Designing an antibody Fv against a metal-sensitive transcriptional regulator

The starting design is an antibody Fv whose heavy chain (HC) and light chain (LC) rest against a mostly helical face of a metal-sensitive transcriptional regulator from a Pseudomonadota bacterium. Nothing here is measured: the structures are predictions, and every effect on binding is a model's presumably reasonable guess.

Target: MKKPSRKAPPGYVNPHADDNLEELPRLQRTIGQLDGVKRMIEERRHCYEVIYQLRAIQSALKALEGKILENHVDHLLDEVINHSQSARFKEKRDDLMNVVKGKLLIAP

Starting design: VH: EVQLVESGGGLVQPGGSLRLSCAASGFTLSGDIMSWVRQAPGKGLEWVSVIFVAGNSYYADSVKGRFTISRHNSKNTLYLQMNSLRAEDTAVYYCARDFAEMDVWGQGTTVTVSS VL: DIVMTQSPSFLSASVGDRVTITCRASQGIYYALAWYQQKPGKAPKLLIYAARRLQSGVPSRFSGSGSGTEFTLTISSLQPEDFATYYCQQDSTYYYTTFGQGTKLEIK

Modelled complex:
């Protein structure tokens, strides 16, 4: 068995470090949807039309939130795996479990 | 099966007008962001216009004020109204689903602007 | 506007070769980049989105990398059906997008 170590393997780079930046195009499309709602209100469109678009935007934001949480879990999983032979294993595993607990306690 | 089919291309004189149509099948067009992209003969792709689900629209500078993107929801059809056409508007015009990550494209319709 | 510059404009290669096509953005766009393949007389086909995510149904020999201003499309082992023109596209804002000028890949 390898000796305990507090360090990740040499040259370790978390492949998920930039995952949330990859969601920016999706966020930009949501900003475009919001620009559309602003125009609908300025044009005095019927309130049900505005409400339906706002609900679609809420759905898109919920999907984005889910993807950001998924990216964070992937990030933490990679860190857990790459610290599996180190004294920091428990710390990284506990970080992951705190994300899971936070989501379950906050969601409903 | 998800499909887009363009039509309405043809030969037109400079200064003329033309309306392109893009019929969608297999999905509801009004629930998606839709774009027009063109390709001049032997040239690369050039984005033309986008319409968002709420109906807000944006245009490339080269076509602003001359082209109008629109859709008819009950006909499940996207349109591009092209006015004040110029020789440089000669291209194959594609409709595509989405603005980026364009995952569904039509076959294209050819517009030729010449005297 | 953000200008996308591809290199090379023309590339000759043999079946089985590893091929790399580069796309440069005139300003930072994080990961807001897509790659398309176009065969003569056909519409473009989406290969890669968010710089490095493989579109469903695209062979795994295609991969994307890079961020910020420099991006690459790699074909790990060229197949006969891969001879085509390739385009990159930036999508860093919701109100316009731009394509690179294209890279034509031909049989050596």
């Amino acid at each position: 068995m390898k000796k305990p170590s507090r360090k990740a393997p040499p040259g370790y780079v978390n492949p998920h470090a930039d995952d949330n930046l990859e969601e920016l195009p999706r966020l930009q499309r949501t900003i475009g949807q919001l620009d559309g709602v602003k125009r609908m209100i300025e044009e005095r469109r019927h309130c049900y039309e505005v409400i339906y678009q706002l609900r679609a935007i809420q759905s898109a934001l919920k999907a984005l939130e889910g993807k950001i949480l998924e990216n964070h879990v992937d990030h933490l999983l990679d860190e857990v795996i790459n610290h599996s032979q180190s004294a920091r294993f428990k710390e990284k595993r506990d970080d992951l479990m705190n994300v899971v607990k936070g989501k379950l306690l906050i969601a409903p | 099966e998800v499909q887009l089919v363009e039509s309405g291309g043809g030969l037109v004189q400079p200064g003329g007008s033309l309306r392109l149509s893009c019929a969608a099948s297999g999905f509801t067009l009004s629930g998606d962001i839709m774009s027009w992209v063109r390709q001049a003969p032997g040239k690369g792709l050039e984005w033309v216009s986008v319409i968002f689900v709420a109906g807000n629209s944006y245009y490339a500078d080269s076509v602003k004020g001359r082209f109008t993107i629109s859709r008819h929801n009950s006909k499940n059809t996207l349109y591009l109204q092209m006015n004040s056409l110029r020789a440089e508007d000669t291209a194959v015009y594609y409709c595509a689903r989405d603005f980026a990550e364009m995952d569904v494209w039509g076959q294209g319709t050819t517009v030729t602007v010449s005297s | 506007d953000i200008v996308m510059t591809q290199s090379p404009s023309f590339l000759s290669a043999s079946v089985g070769d590893r091929v790399t096509i580069t796309c440069r953005a005139s300003q930072g766009i994080y990961y807001a980049l897509a790659w398309y393949q176009q065969k003569p007389g056909k519409a473009p086909k989406l290969l890669i989105y968010a710089a490095r995510r493989l579109q469903s149904g695209v062979p795994s020999r295609f991969s994307g990398s890079g961020s910020g201003t420099e991006f690459t499309l790699t074909i790990s082992s060229l197949q006969p059906e891969d001879f085509a023109t390739y385009y990159c596209q930036q999508d860093s804002t919701y109100y316009y997008t731009t394509f690179g000028q294209g890279t034509k890949l031909e049989i050596k």

Numbering is sequential along each chain, not by an antibody scheme. The LC covers the target's acidic patch around Glu22 and runs past Pro25 to Gly32, while the HC surrounds target Arg29 and reaches Gly36. Each candidate is made from, and compared with, the current lead, initially this design.

1. What happens with proline in place of LC Arg52 and asparagine in place of LC Ser92? The candidate is predicted to bind far more weakly, with no reliable pose. Arg52 forms salt bridges with target Asp19 and Glu22, whereas Ser92 only grazes target Gln28. Lost charge pairing is a likely cause, though the substitutions are not separated.

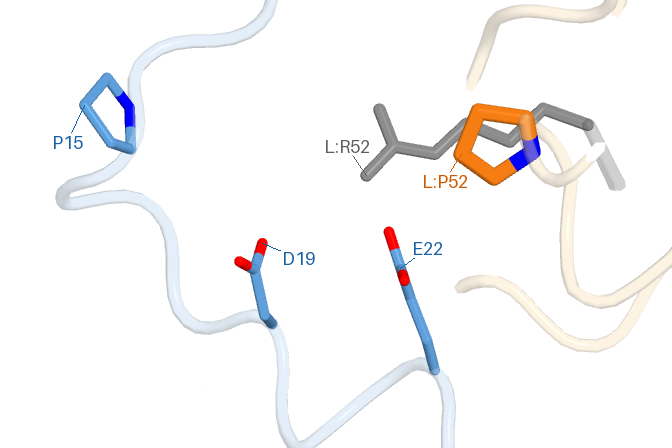
Proline in place of LC Arg52, with the old side chain gray, the new one orange, and target Pro15, Asp19 and Glu22 blue. Only one of the repeated predictions is pictured each time, with dashes for its possible hydrogen bonds; some don't hold up in repeat predictions, and the text doesn't count them.

2. How do lysine in place of LC Arg53 and arginine in place of LC Tyr94 fare? They underperform in silico. Lys53 keeps the salt bridges to target Glu22 and Glu23, and Arg94 pairs with target Asp35. However, HC Tyr58 loses its hydrogen bond to that aspartate and HC Val53 leaves target Gln33, which may outweigh the gain.

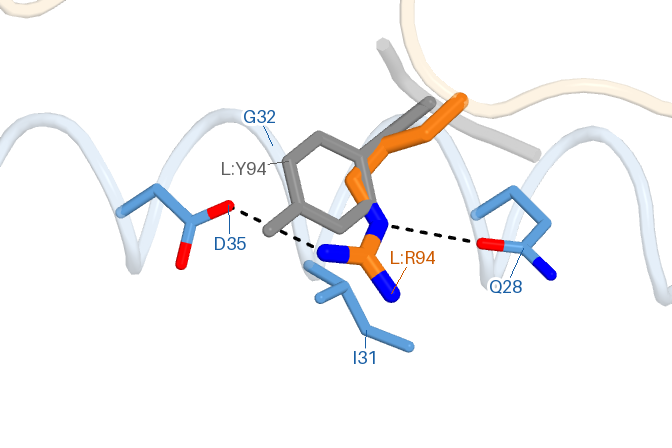
Arginine in place of LC Tyr94, near target Gln28, Ile31, Gly32 and Asp35.

3. What about proline in place of LC Tyr94? The calculation strongly disfavors it and finds no dependable pose. Tyrosine lies across target Gln28, Ile31, Gly32 and Asp35; proline probably cannot span that surface and may distort the loop.

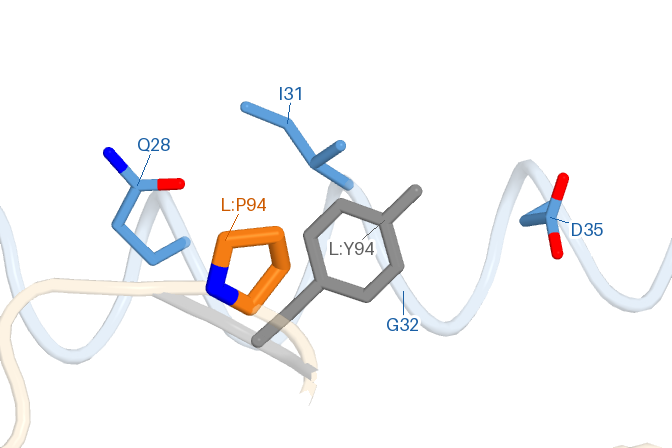
Proline in place of LC Tyr94, near target Gln28, Ile31, Gly32 and Asp35.

4. What follows from histidine in place of LC Ser92 and tryptophan in place of LC Tyr94? Predicted binding is about unchanged. His92 remains peripheral, and Trp94 preserves the packing on target Gln28, Ile31 and Gly32, though not Asp35. Another aromatic ring seems to serve here.

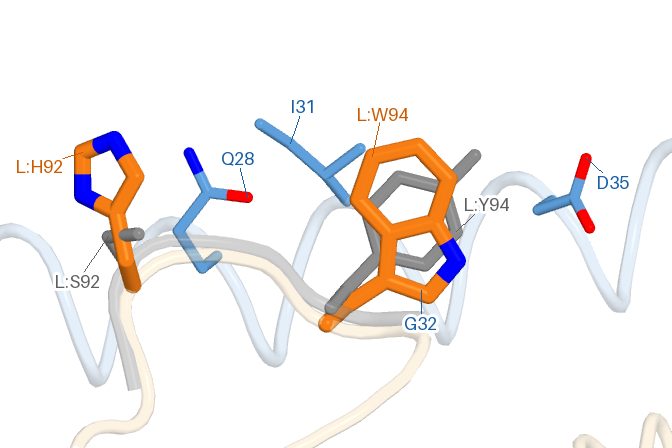
Histidine in place of LC Ser92 and tryptophan in place of LC Tyr94, near target Gln28, Ile31, Gly32 and Asp35.

5. How does arginine in place of LC Tyr30 affect the design? It is expected to reduce affinity sharply, and no convincing pose emerges. The tyrosine rests on target Leu21 and Leu24, a greasy patch that presumably suits a ring better than a charge.

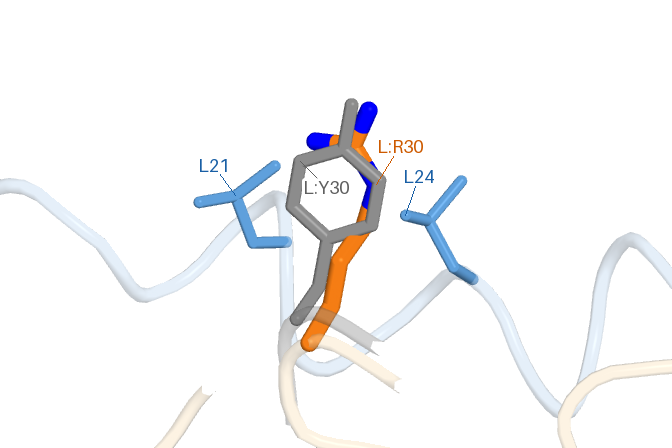
Arginine in place of LC Tyr30, near target Leu21 and Leu24.

6. What of proline in place of HC Ala54 with tryptophan in place of LC Tyr30? The pair performs much like the current lead in silico. Pro54 adds target Gln33 to alanine's contacts with Gly36 and Gln53, while Trp30 keeps target Leu24 but loses Leu21. Gain and loss may cancel.

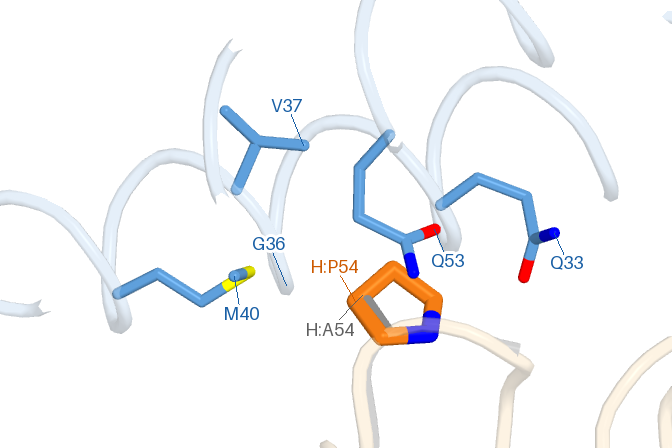
Proline in place of HC Ala54, near target Gln33, Gly36 and Gln53.

7. What comes of valine in place of LC Asp91 and isoleucine in place of LC Ser92? This candidate is predicted to bind more tightly and becomes the current lead. Val91 sits on target Pro25 as aspartate did, and HC Ala100 and LC Ala32 now join it; Ile92 only brushes target Gln28. Nonpolar surroundings plausibly suit the proline ring, but neither substitution is tested alone.

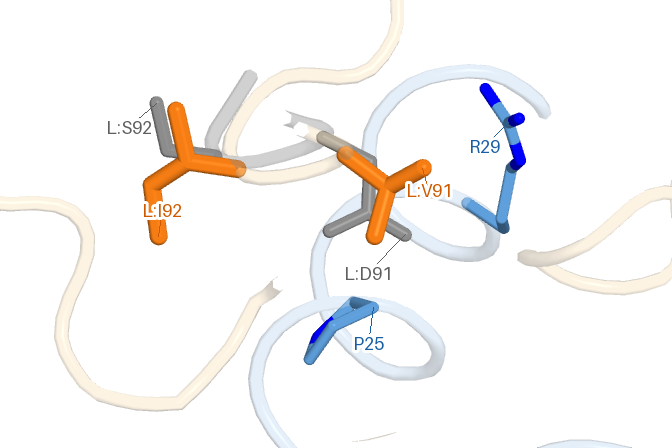
Valine in place of LC Asp91 and isoleucine in place of LC Ser92, near target Pro25 and Arg29.

8. How do glutamate in place of HC Ala100 and asparagine in place of LC Arg52 compare? Predicted binding is much weaker. Glu100 gains a salt bridge to target Arg26, but Asn52 offers only a hydrogen bond to target Glu22, where arginine paired with Asp19 and Glu22. Losing that pairing, or placing a charge against target Pro25, could be responsible.

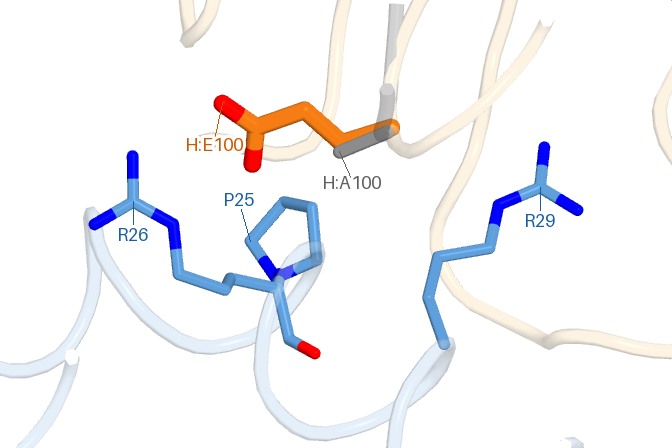
Glutamate in place of HC Ala100, near target Pro25, Arg26 and Arg29.

9. What does isoleucine in place of LC Ala32 do? It underperforms badly in silico, leaving the pose uncertain. Alanine already touches target Pro25, so a branched side chain may not fit.

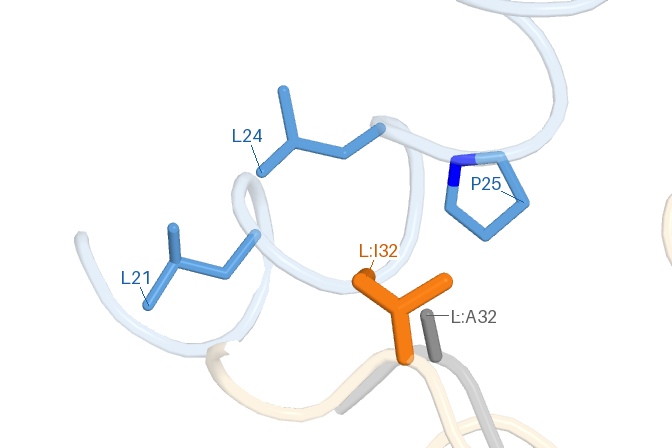
Isoleucine in place of LC Ala32, near target Leu21, Leu24 and Pro25.

10. And tryptophan in place of LC Ala32? This is heavily disfavored by the calculation, again without a trustworthy pose. With both larger residues faring poorly, space beside target Pro25 appears tight.

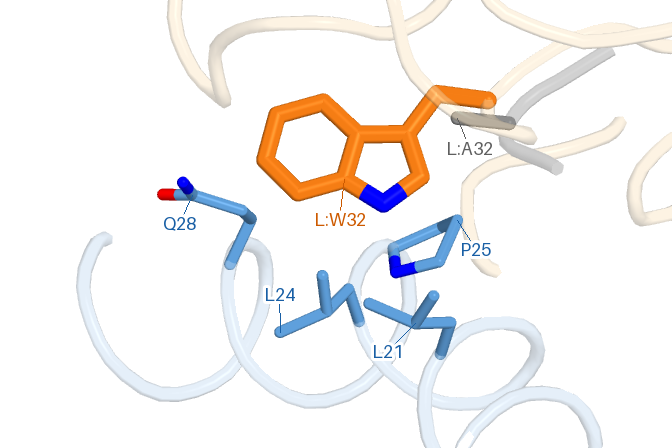
Tryptophan in place of LC Ala32, near target Leu21, Leu24, Pro25 and Gln28.

11. What results from proline in place of HC Phe52 and glutamate in place of HC Asp98? A large drop in affinity is expected, and the model settles on no clear pose. Phe52 covers target Arg29, Gly32 and Gln33, and Asp98 forms a salt bridge with Arg29. Removing the ring seems the harsher change, though the longer acid could contribute.

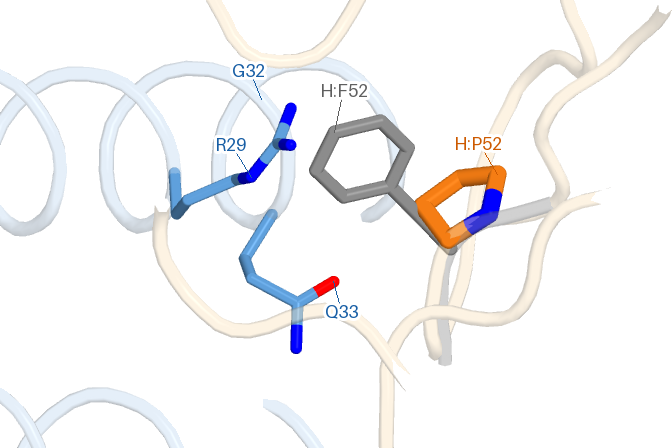
Proline in place of HC Phe52, laid onto the earlier design's pose near target Arg29, Gly32 and Gln33.

12. How does proline in place of HC Ala54 fare alone? It outperforms the current lead in silico and is carried forward. Proline again adds target Gln33 to the contacts with Gly36 and Gln53, and may stiffen the loop. Trp30 might have masked this benefit in candidate 6, although the parent design also differs.

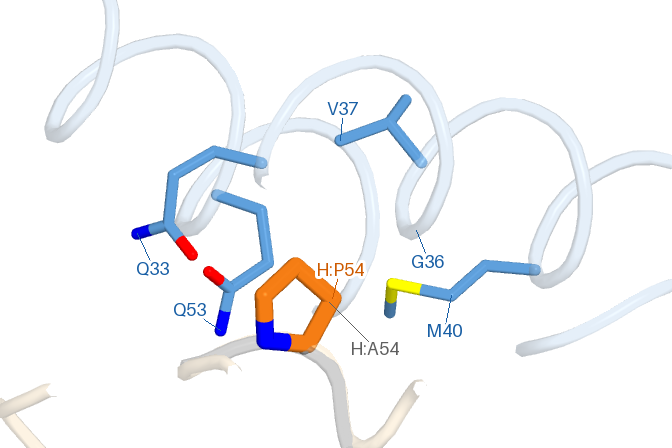
Proline in place of HC Ala54, near target Gln33, Gly36, Val37, Met40 and Gln53.

13. What changes with tyrosine in place of HC Phe52? Predicted affinity holds about level, so phenylalanine stays. The ring still covers target Arg29, Gly32 and Gln33, and a new hydrogen bond to Arg29 brings no evident benefit. The packing seems to matter more.

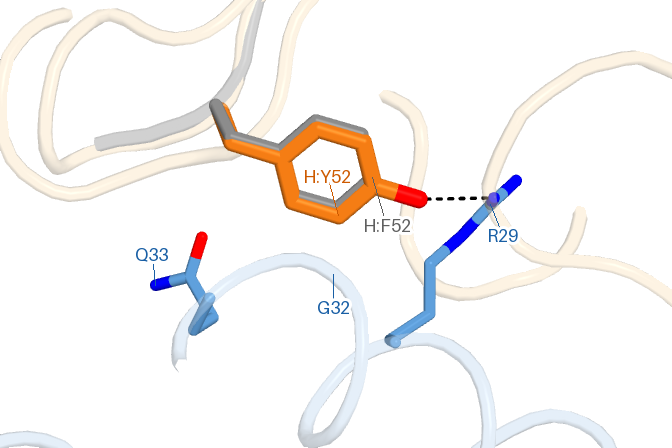
Tyrosine in place of HC Phe52, near target Arg29, Gly32 and Gln33.

14. What about isoleucine in place of HC Val53 and glycine in place of LC Tyr31? The candidate is predicted to bind much more weakly. Ile53 keeps valine's contacts with target Gln33, but Gly31 gives up tyrosine's hydrogen bond to target Asp18 and its packing on Asp18, Leu21 and Glu22. The missing ring is the likelier cause.

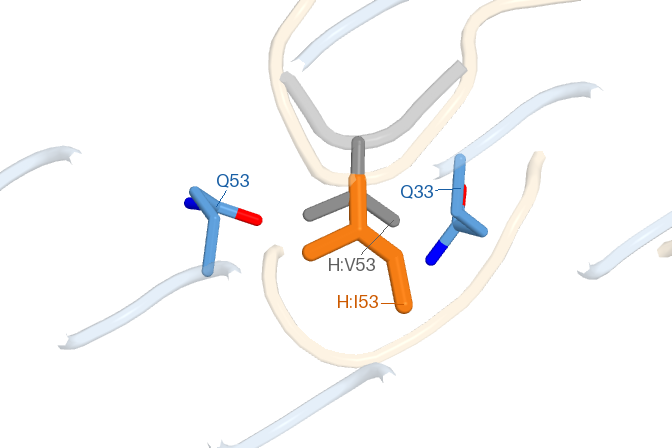
Isoleucine in place of HC Val53, near target Gln33 and Gln53.

15. How do histidine in place of HC Ile33 and phenylalanine in place of LC Tyr94 perform? The calculation shows no real preference. His33 touches target Arg29 and Gln33 as isoleucine does, and Phe94 keeps target Ile31 and Gly32 while adding Gln28. Tyrosine's hydroxyl appears dispensable.

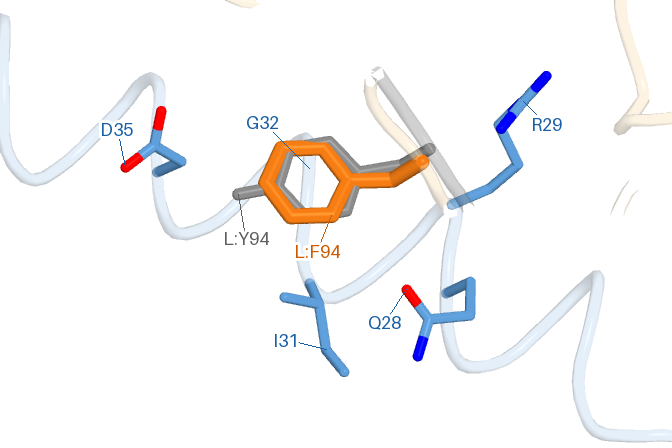
Phenylalanine in place of LC Tyr94, near target Gln28, Ile31 and Gly32.

16. What is the effect of proline in place of HC Val53 and arginine in place of HC Phe99? Together they are expected to enhance affinity, and both enter the current lead. Pro53 still touches target Gln33, but the backbone hydrogen bond shifts from there to target Gln53. Phe99 only grazed the target, and Arg99 makes no lasting contact. LC Val91 and Thr93 gain backbone hydrogen bonds to target Arg29, suggesting a resettled interface that cannot be credited to either substitution alone.

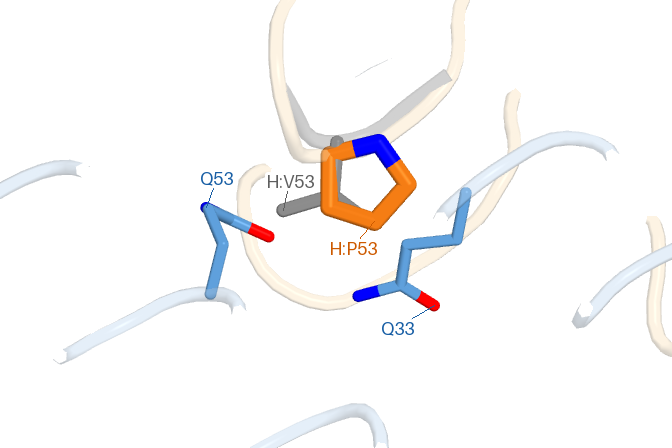
Proline in place of HC Val53, near target Gln33 and Gln53.

17. What does phenylalanine in place of HC Ile33 bring? Predicted binding is essentially the same, so isoleucine stays. The ring keeps target Arg29 and adds Gln33, but HC Pro53 loses target Gln33 and HC Ala100 leaves target Pro25, apparently an even trade.

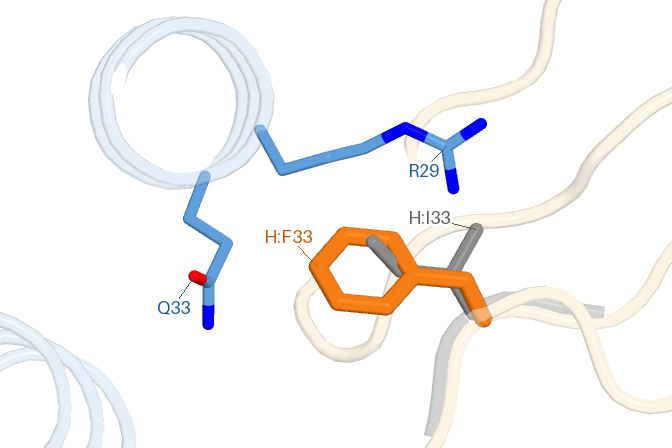
Phenylalanine in place of HC Ile33, near target Arg29 and Gln33.

The best design overall is candidate 16, carrying HC Pro53, Pro54 and Arg99 with LC Val91 and Ile92. It is predicted to bind far more tightly than the starting design, with moderate confidence in the modelled interface.

Final design: VH: EVQLVESGGGLVQPGGSLRLSCAASGFTLSGDIMSWVRQAPGKGLEWVSVIFPPGNSYYADSVKGRFTISRHNSKNTLYLQMNSLRAEDTAVYYCARDRAEMDVWGQGTTVTVSS VL: DIVMTQSPSFLSASVGDRVTITCRASQGIYYALAWYQQKPGKAPKLLIYAARRLQSGVPSRFSGSGSGTEFTLTISSLQPEDFATYYCQQVITYYYTTFGQGTKLEIK

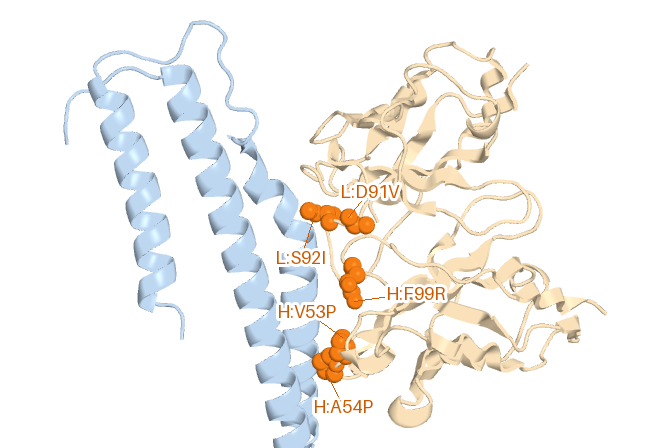
The whole final complex, with the target pale blue, the binder pale orange and side chains that differ from the start as orange spheres.

The predictions favor aromatic rings at LC 30 and 31 over target Leu21 and its neighbors, at LC 94 over target Ile31 and Gly32, and at HC 52 over target Arg29 to Gln33. They favor compact nonpolar residues around target Pro25 (LC Ala32, LC Val91 and HC Ala100) and proline at HC 54 against target Gly36, with HC Pro53 supported only alongside Arg99. The favored designs keep LC Arg52 and Arg53 facing target Asp19 and Glu22, and HC Asp98 paired with target Arg29, while HC 33 tolerates some variety. The calculations argue against enlarging LC Ala32, replacing the contact rings with proline, glycine or arginine, and giving up established charge pairs for new ones.